# Mutating a minibinder against a propanediol utilization protein

The target was a bacterial propanediol utilization protein. Its site combined exposed strand edges, mixing hydrophobic and charged side chains, with neighbouring loops.

Target sequence: MANALTIRIETTGVVRSGNSKAGNEYHMCEAFGHLPGIPYPQRFEYYAAKQNEILPAGHYECDITCRVKDDRLWFEVDPRQARRVASPAAAKAPVQAAS

Starting binder, 73 residues: SRGYRLVILRINGKEYLTIFDKNGKELLAAPVENGIVSLDKEFREKLEEALKDLRDEFVVEPDGNKFAVYKKQ

Computed backbone of the complex, before any changes:
Amino acid sequence: MANALTIRIETTGVVRSGNSKAGNEYHMCEAFGHLPGIPYPQRFEYYAAKQNEILPAGHYECDITCRVKDDRLWFEVDPRQARRVASPAAAKAPVQAAS
Amino acid sequence: SRGYRLVILRINGKEYLTIFDKNGKELLAAPVENGIVSLDKEFREKLEEALKDLRDEFVVEPDGNKFAVYKKQ
């Protein structure tokens, strides 16, 4: 979608894994999302059914969908389409590198 | 603060996510279709500005891969 909203997420590599009662493997993966206009990263978990769906620790750009439900705004993140990006710390390094 | 207000309006059976300034002037509106807000670049930028302005008035509540953003009660 040409006008899709995107956010930056930071994944930690911290994963909580197990098997459901039905025996299905699951992975709950820790991440932090930088929502539009919200000053602090928001911790969340995303689901991965397979090991190869677990994002390595890093910085990513994800599309989100903005929805209205029950008079609230919802931002829905789809990490399956995450695109690895340069760290925001690397973008700040030139300022601090002047030291 | 700039005094922005973020309001969901319902007019003739249609929904809009609307941003007002401190004086009550409508700045921008985005249609909501099937629950999804139609975001162009201009609206995205203003929405981000408005959310920054209102940051102490909002709660962000994660639920899996979704985040609810709503006013504190």
């Amino acid at each position: 979608m040409a006008n899709a909203l995107t956010i930056r997420i930071e994944t930690t590599g911290v994963v909580r894994s197990g098997n459901s009662k039905a025996g299905n493997e699951y992975h709950m993966c820790e991440a932090f999302g930088h929502l539009p206009g919200i000053p602090y990263p928001q911790r969340f978990e995303y689901y991965a059914a397979k090991q190869n769906e677990i994002l390595p620790a890093g910085h990513y750009e994800c599309d989100i969908t903005c929805r209205v439900k029950d008079d609230r705004l919802w931002f829905e993140v789809d990490p399956r389409q995450a695109r690895r990006v340069a760290s925001p710390a690397a973008a700040k390094a030139p300022v601090q590198a002047a030291s | 603060s700039r005094g922005y207000r973020l309001v969901i309006l319902r007019i003739n059976g249609k929904e809009y996510l609307t941003i007002f300034d401190k004086n009550g002037k409508e700045l921008l509106a985005a249609p909501v279709e099937n629950g999804i807000v139609s975001l162009d670049k201009e609206f995205r930028e203003k929405l981000e500005e408005a959310l920054k302005d209102l940051r102490d008035e909002f709660v962000v509540e994660p639920d899996g891969n979704k985040f609810a953003v709503y006013k504190k009660q």

All structures and outcomes here were computed, and none was tested in the laboratory. Each variant was made from the current lead, the best design up to that point, and compared with it. Mutations always refer to the binder.

## 1. D40->Q

Loop residue D40 only grazed target N3. Glutamine here was predicted to be very harmful. The variant had no reliable binding pose, perhaps because the longer side chain suited the loop poorly.

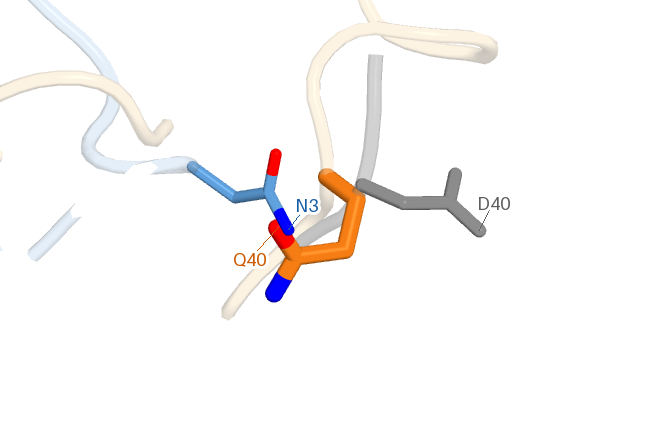
D40->Q overlaid on the lead's pose near target N3, with the old side chain gray, the new one orange and target residues blue. Here and below, any dashes link polar atoms that lie close in one sampled model; only those that persist from model to model count as bonds in the text.

## 2. G35->W

G35, in a loop, formed a backbone hydrogen bond with target V68. The mutation was predicted to do severe harm, leaving the binder's placement uncertain. Glycine allows close approaches and backbone angles that tryptophan probably could not match.

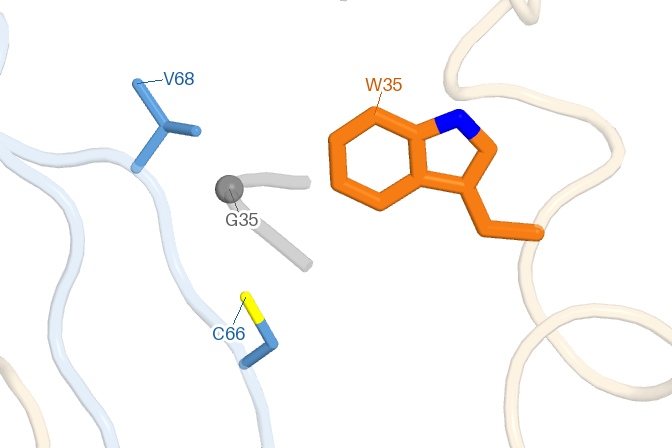
G35->W overlaid on the lead's pose, beside target C66 and V68.

## 3. L6->V and V32->I

In the binder's strands, L6 rested against target L73 and V32 against target V68. Together these mutations were predicted to be very harmful, and no dependable pose emerged. Shortening one side chain and enlarging the other may have spoiled a close hydrophobic fit, though either could be responsible.

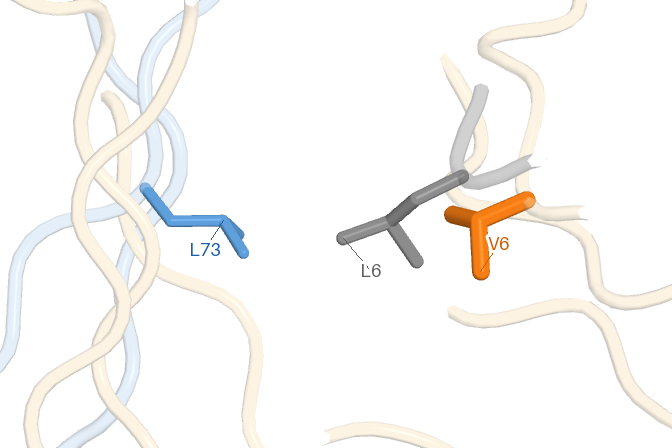
L6->V overlaid on the lead's pose, next to target L73.

## 4. P62->Y

P62, in strand 4, brushed target R43. Tyrosine came out as strongly harmful in the prediction, with no settled docking. So faint a contact explains little; added bulk or the loss of proline's rigidity may have mattered.

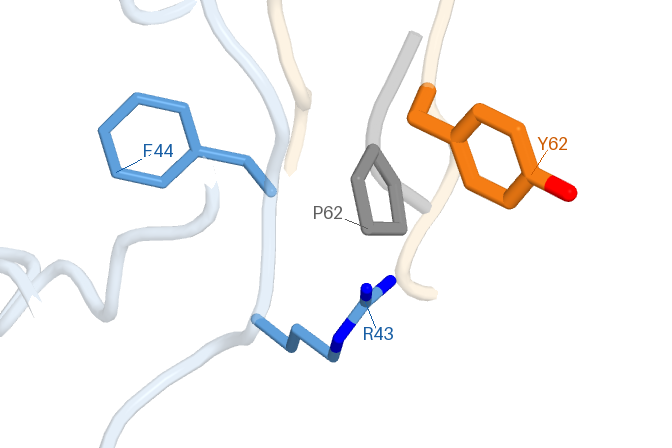
P62->Y overlaid on the lead's pose, with target R43 and F44.

## 5. L51->Q

From helix 1, L51 lay against target P36, G37 and F75. The predicted effect was very harmful. The binder could not be placed reliably, probably because a polar amide is a poor partner for this nonpolar patch.

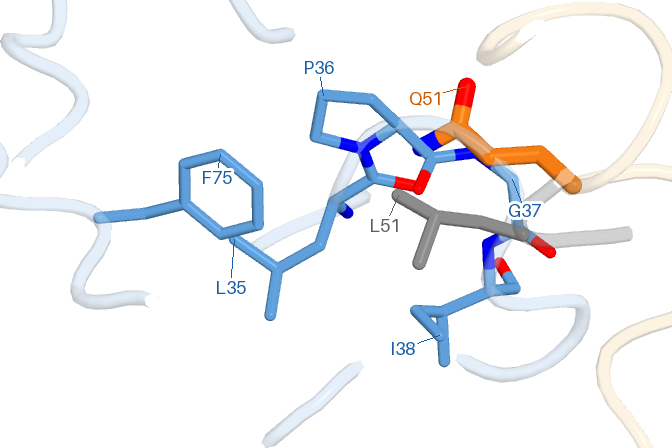
L51->Q overlaid on the lead's pose, among target L35, P36, G37, I38 and F75.

## 6. D40->S

This variant returned to D40, at the fringe of the interface by target N3. Serine was predicted to be helpful, and the variant became the current lead. S40 made no lasting target contact, so contacts do not explain the gain. Since glutamine also removed the charge, serine's small size is the likelier reason.

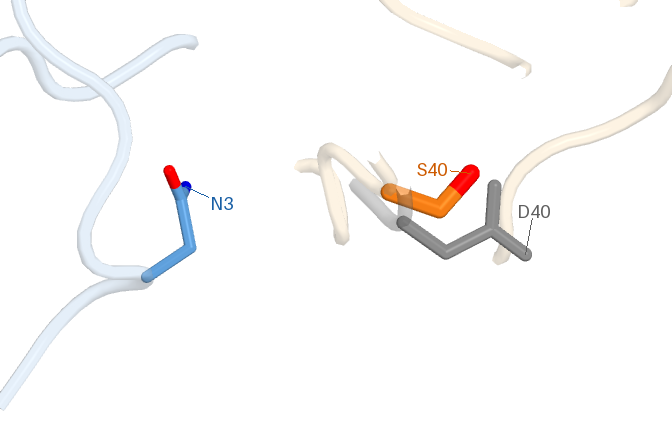
D40->S near target N3.

## 7. K66->Q

K66, in strand 5, lay across target W74 and E76. Replacing it was predicted to be very harmful. Q66 still touched both, but binder V60 lost contact with target I38. Lysine's long chain and positive charge may suit an aromatic ring beside an acid particularly well.

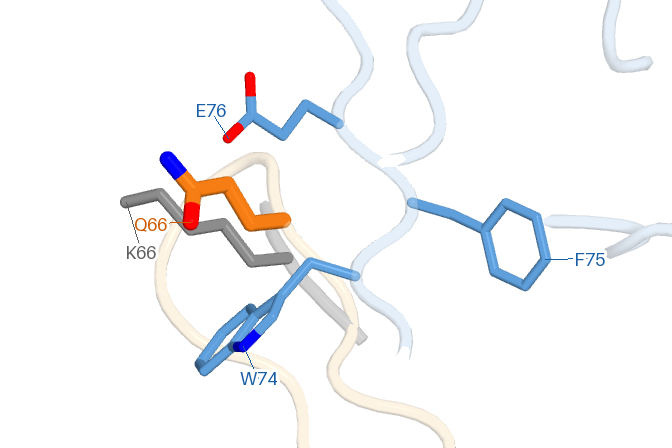
K66->Q with target W74, F75 and E76.

## 8. N34->S

Loop residue N34 made only glancing contact with target R67. Serine here was predicted to cause great harm, and the pose became unreliable. The contacts give no explanation, although asparagine often stabilizes turns and might have positioned the neighbouring G35.

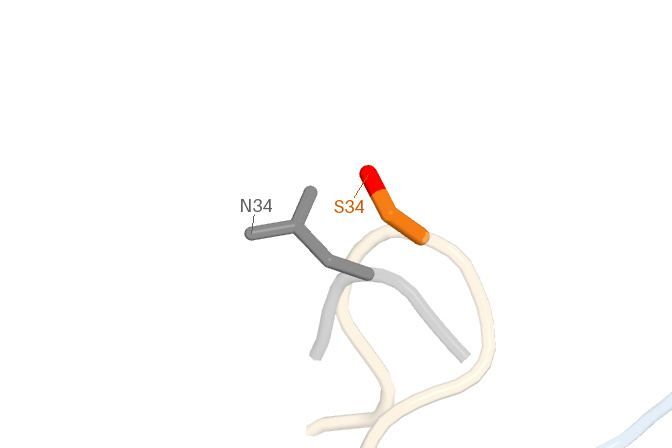
N34->S, with no target residue close enough to be drawn.

## 9. F67->L

F67, in strand 5, nestled among target L35, Q42, F44 and V77, and its backbone hydrogen-bonded to target F75. Leucine was predicted to be very harmful. No trustworthy pose remained, suggesting that hydrophobicity alone could not replace a broad aromatic ring.

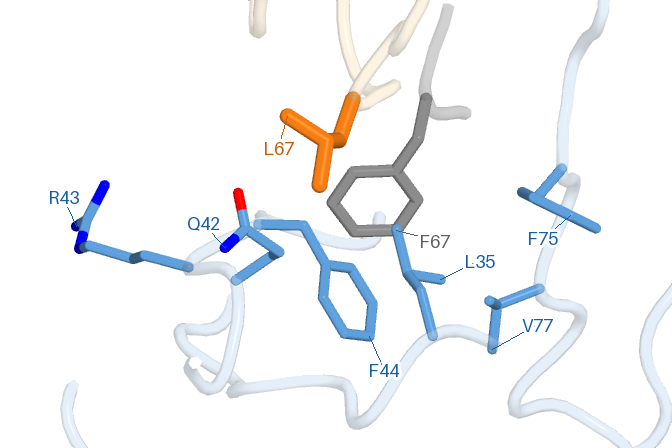
F67->L overlaid on the lead's pose, among target L35, Q42, R43, F44, F75 and V77.

## 10. V32->N

V32 sat against target V68. The prediction marked asparagine as highly harmful, with no clear binding arrangement. A polar side chain probably matched the target's valine poorly, and asparagine is also less suited to strands.

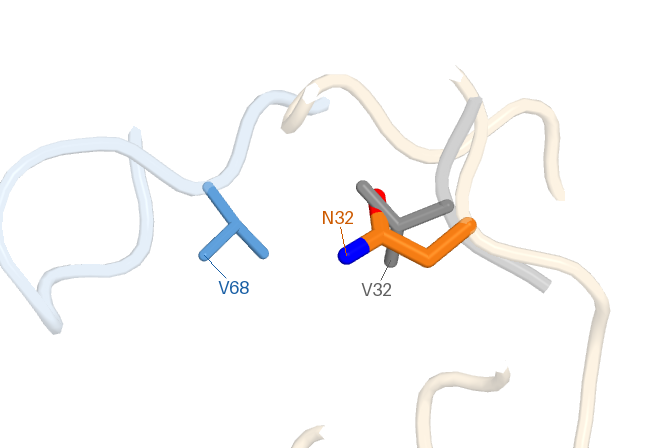
V32->N overlaid on the lead's pose, facing target V68.

## 11. L39->D and F67->R

Loop residue L39 touched target N3, L5 and C66, while F67 filled the pocket around target F44. This pair was predicted to be very harmful and yielded no credible pose. Both mutations put charges against largely nonpolar surfaces, a plausible cause, but their effects could not be separated.

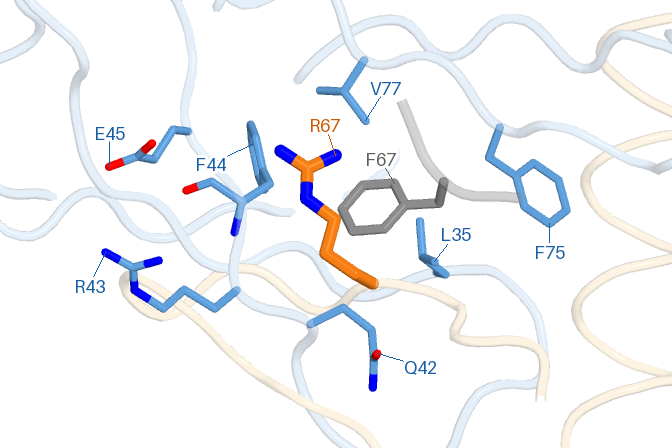
F67->R overlaid on the lead's pose, among target L35, Q42, R43, F44, E45, F75 and V77.

## 12. V37->Y and K52->S

V37, in a loop, contacted target C66 and R67 and shared a backbone hydrogen bond with C66. Helix residue K52 leaned on target G37. The combination was predicted to be severely harmful, leaving the docking unresolved. Tyrosine may have crowded the backbone pairing, or serine may have covered too little of the target loop.

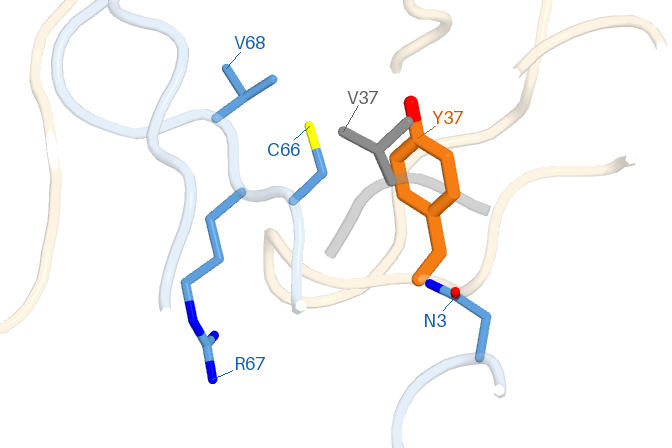
V37->Y overlaid on the lead's pose, with target N3, C66, R67 and V68.

## 13. S38->K and K52->Y

Loop residue S38 had no consistent target contact, and K52 lay against target G37. These mutations were predicted to be helpful, and both entered the current lead. K38 also lacked a consistent contact, while Y52 kept the one with G37. A flat ring may cover exposed glycine backbone well, but neither mutation can be credited alone.

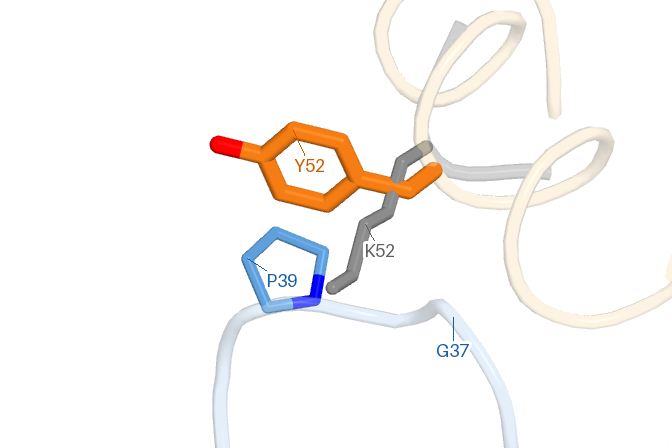
K52->Y beside target G37 and P39.

## 14. I36->V

I36, in a loop, touched target T65 and R67. Valine was predicted to be harmless but no improvement, so the lead kept isoleucine. V36 retained only the R67 contact, suggesting that reaching T65 mattered little.

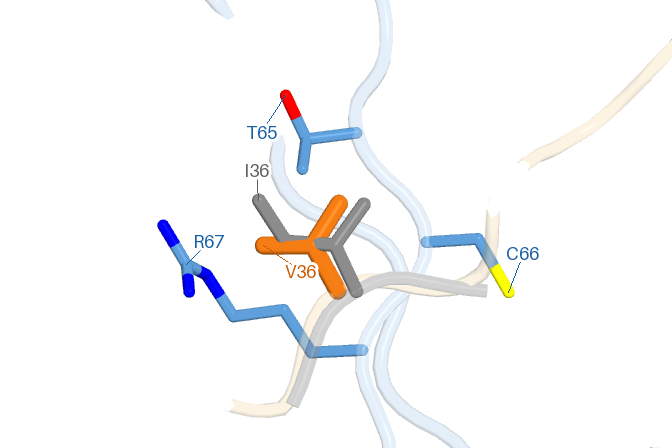
I36->V with target T65, C66 and R67.

## 15. F58->L

F58, in strand 4, did not regularly touch the target. Leucine was predicted to be helpful and was carried forward. L58 just reached target I38, too lightly to explain much. The smaller side chain may have let the binder settle better.

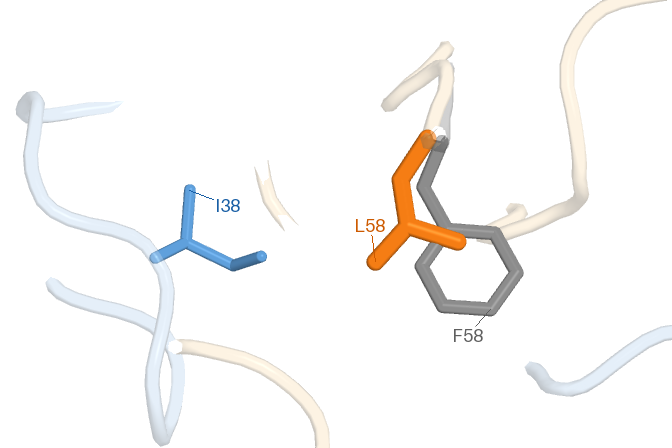
F58->L near target I38.

## 16. K41->V

K41, in helix 1, made no persistent target contact. The mutation was predicted to be harmless, and the current lead stayed unchanged. V41 did not engage the target either, which probably explains the indifference.

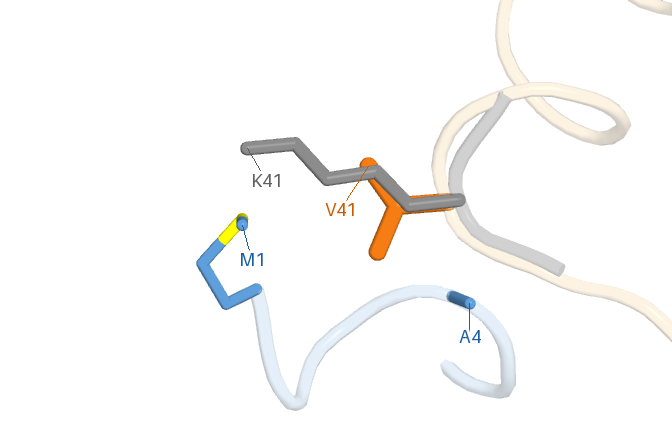
K41->V near target M1 and A4.

## 17. L51->S and K66->R

In the current lead, L51 contacted target G37, L73 and F75, and K66 contacted target W74 and E76. The predicted result was very harmful. R66 kept both partners, but S51 touched only G37 and the binder shifted. Binder I36, V37 and E48 lost their packing with target T65, R67 and P36, respectively. Losing leucine's hydrophobic bulk would fit the L51->Q result, although arginine may have contributed.

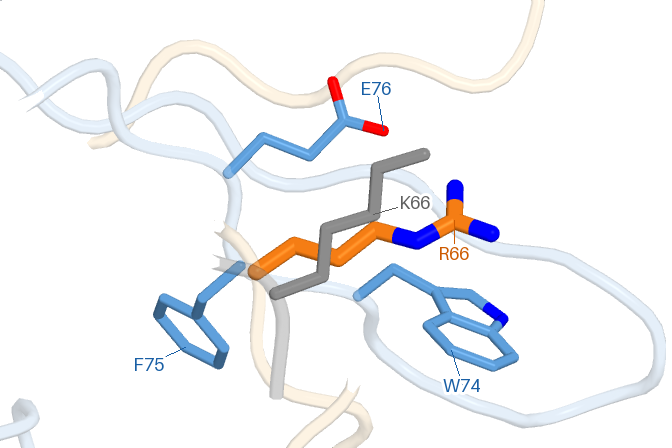
K66->R with target W74, F75 and E76.

## 18. R10->S

R10, in strand 1, formed a salt bridge with target D71. Serine was predicted to be harmless, though without benefit, and was not adopted. S10 had no stable target contact. Exposed salt bridges often add little because water competes for both charges, which may have applied here.

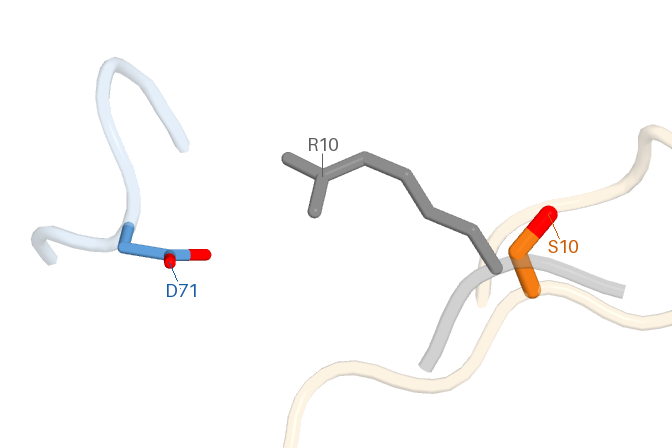
R10->S near target D71.

## 19. G35->L and A68->S

G35 was hydrogen-bonded through its backbone to target V68, and strand residue A68 rested against target W74. Changing both was predicted to be very harmful, with no well-defined pose. As with G35->W, a side chain may have disrupted the loop, but a role for the more polar S68 could not be excluded.

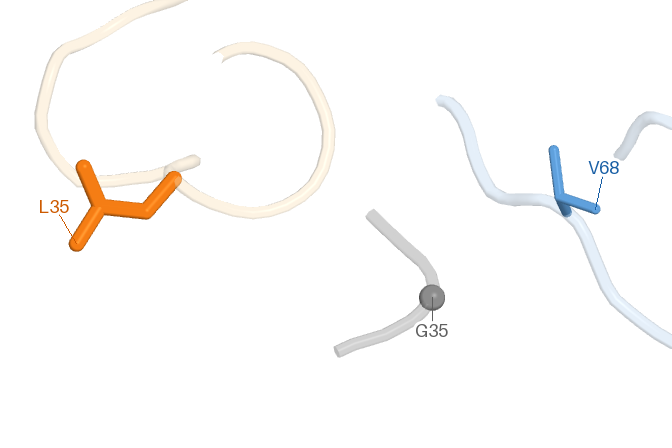
G35->L overlaid on the lead's pose, beside target V68.

## The resulting design

The best design was variant 15, carrying S38->K, D40->S, K52->Y and F58->L. It was predicted to be far better than the start, with a confidently modelled interface.

Final sequence: SRGYRLVILRINGKEYLTIFDKNGKELLAAPVENGIVKLSKEFREKLEEALYDLRDELVVEPDGNKFAVYKKQ

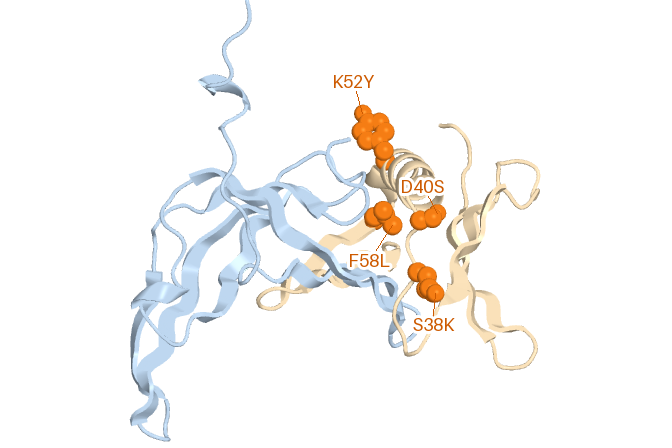
The final complex, with the target pale blue, the binder pale orange and the side chains that differ from the start as orange spheres.

## What this target wants

The predictions favor backbone pairing along two stretches of the target. Binder G35 and V37 hydrogen-bonded to target V68 and C66, while binder N65, F67 and V69 bonded to target V77, F75 and L73.

Around this framework, they favor closely fitted side chains at binder positions: phenylalanine at 67 for the pocket by target F44, leucine at 51 against target F75, valine at 32 against target V68, and lysine at 66 across target W74 and E76. They also favor keeping G35, N34 and P62, possibly for backbone shape.

The predicted gains lay at the margins, with a small serine at 40, leucine at 58, and K38 together with Y52. Positions 10, 36 and 41 each tolerated the one substitution tried. The predictions argue against polar or charged groups on the hydrophobic patches, bulk at position 35, and shrinking the ring at 67.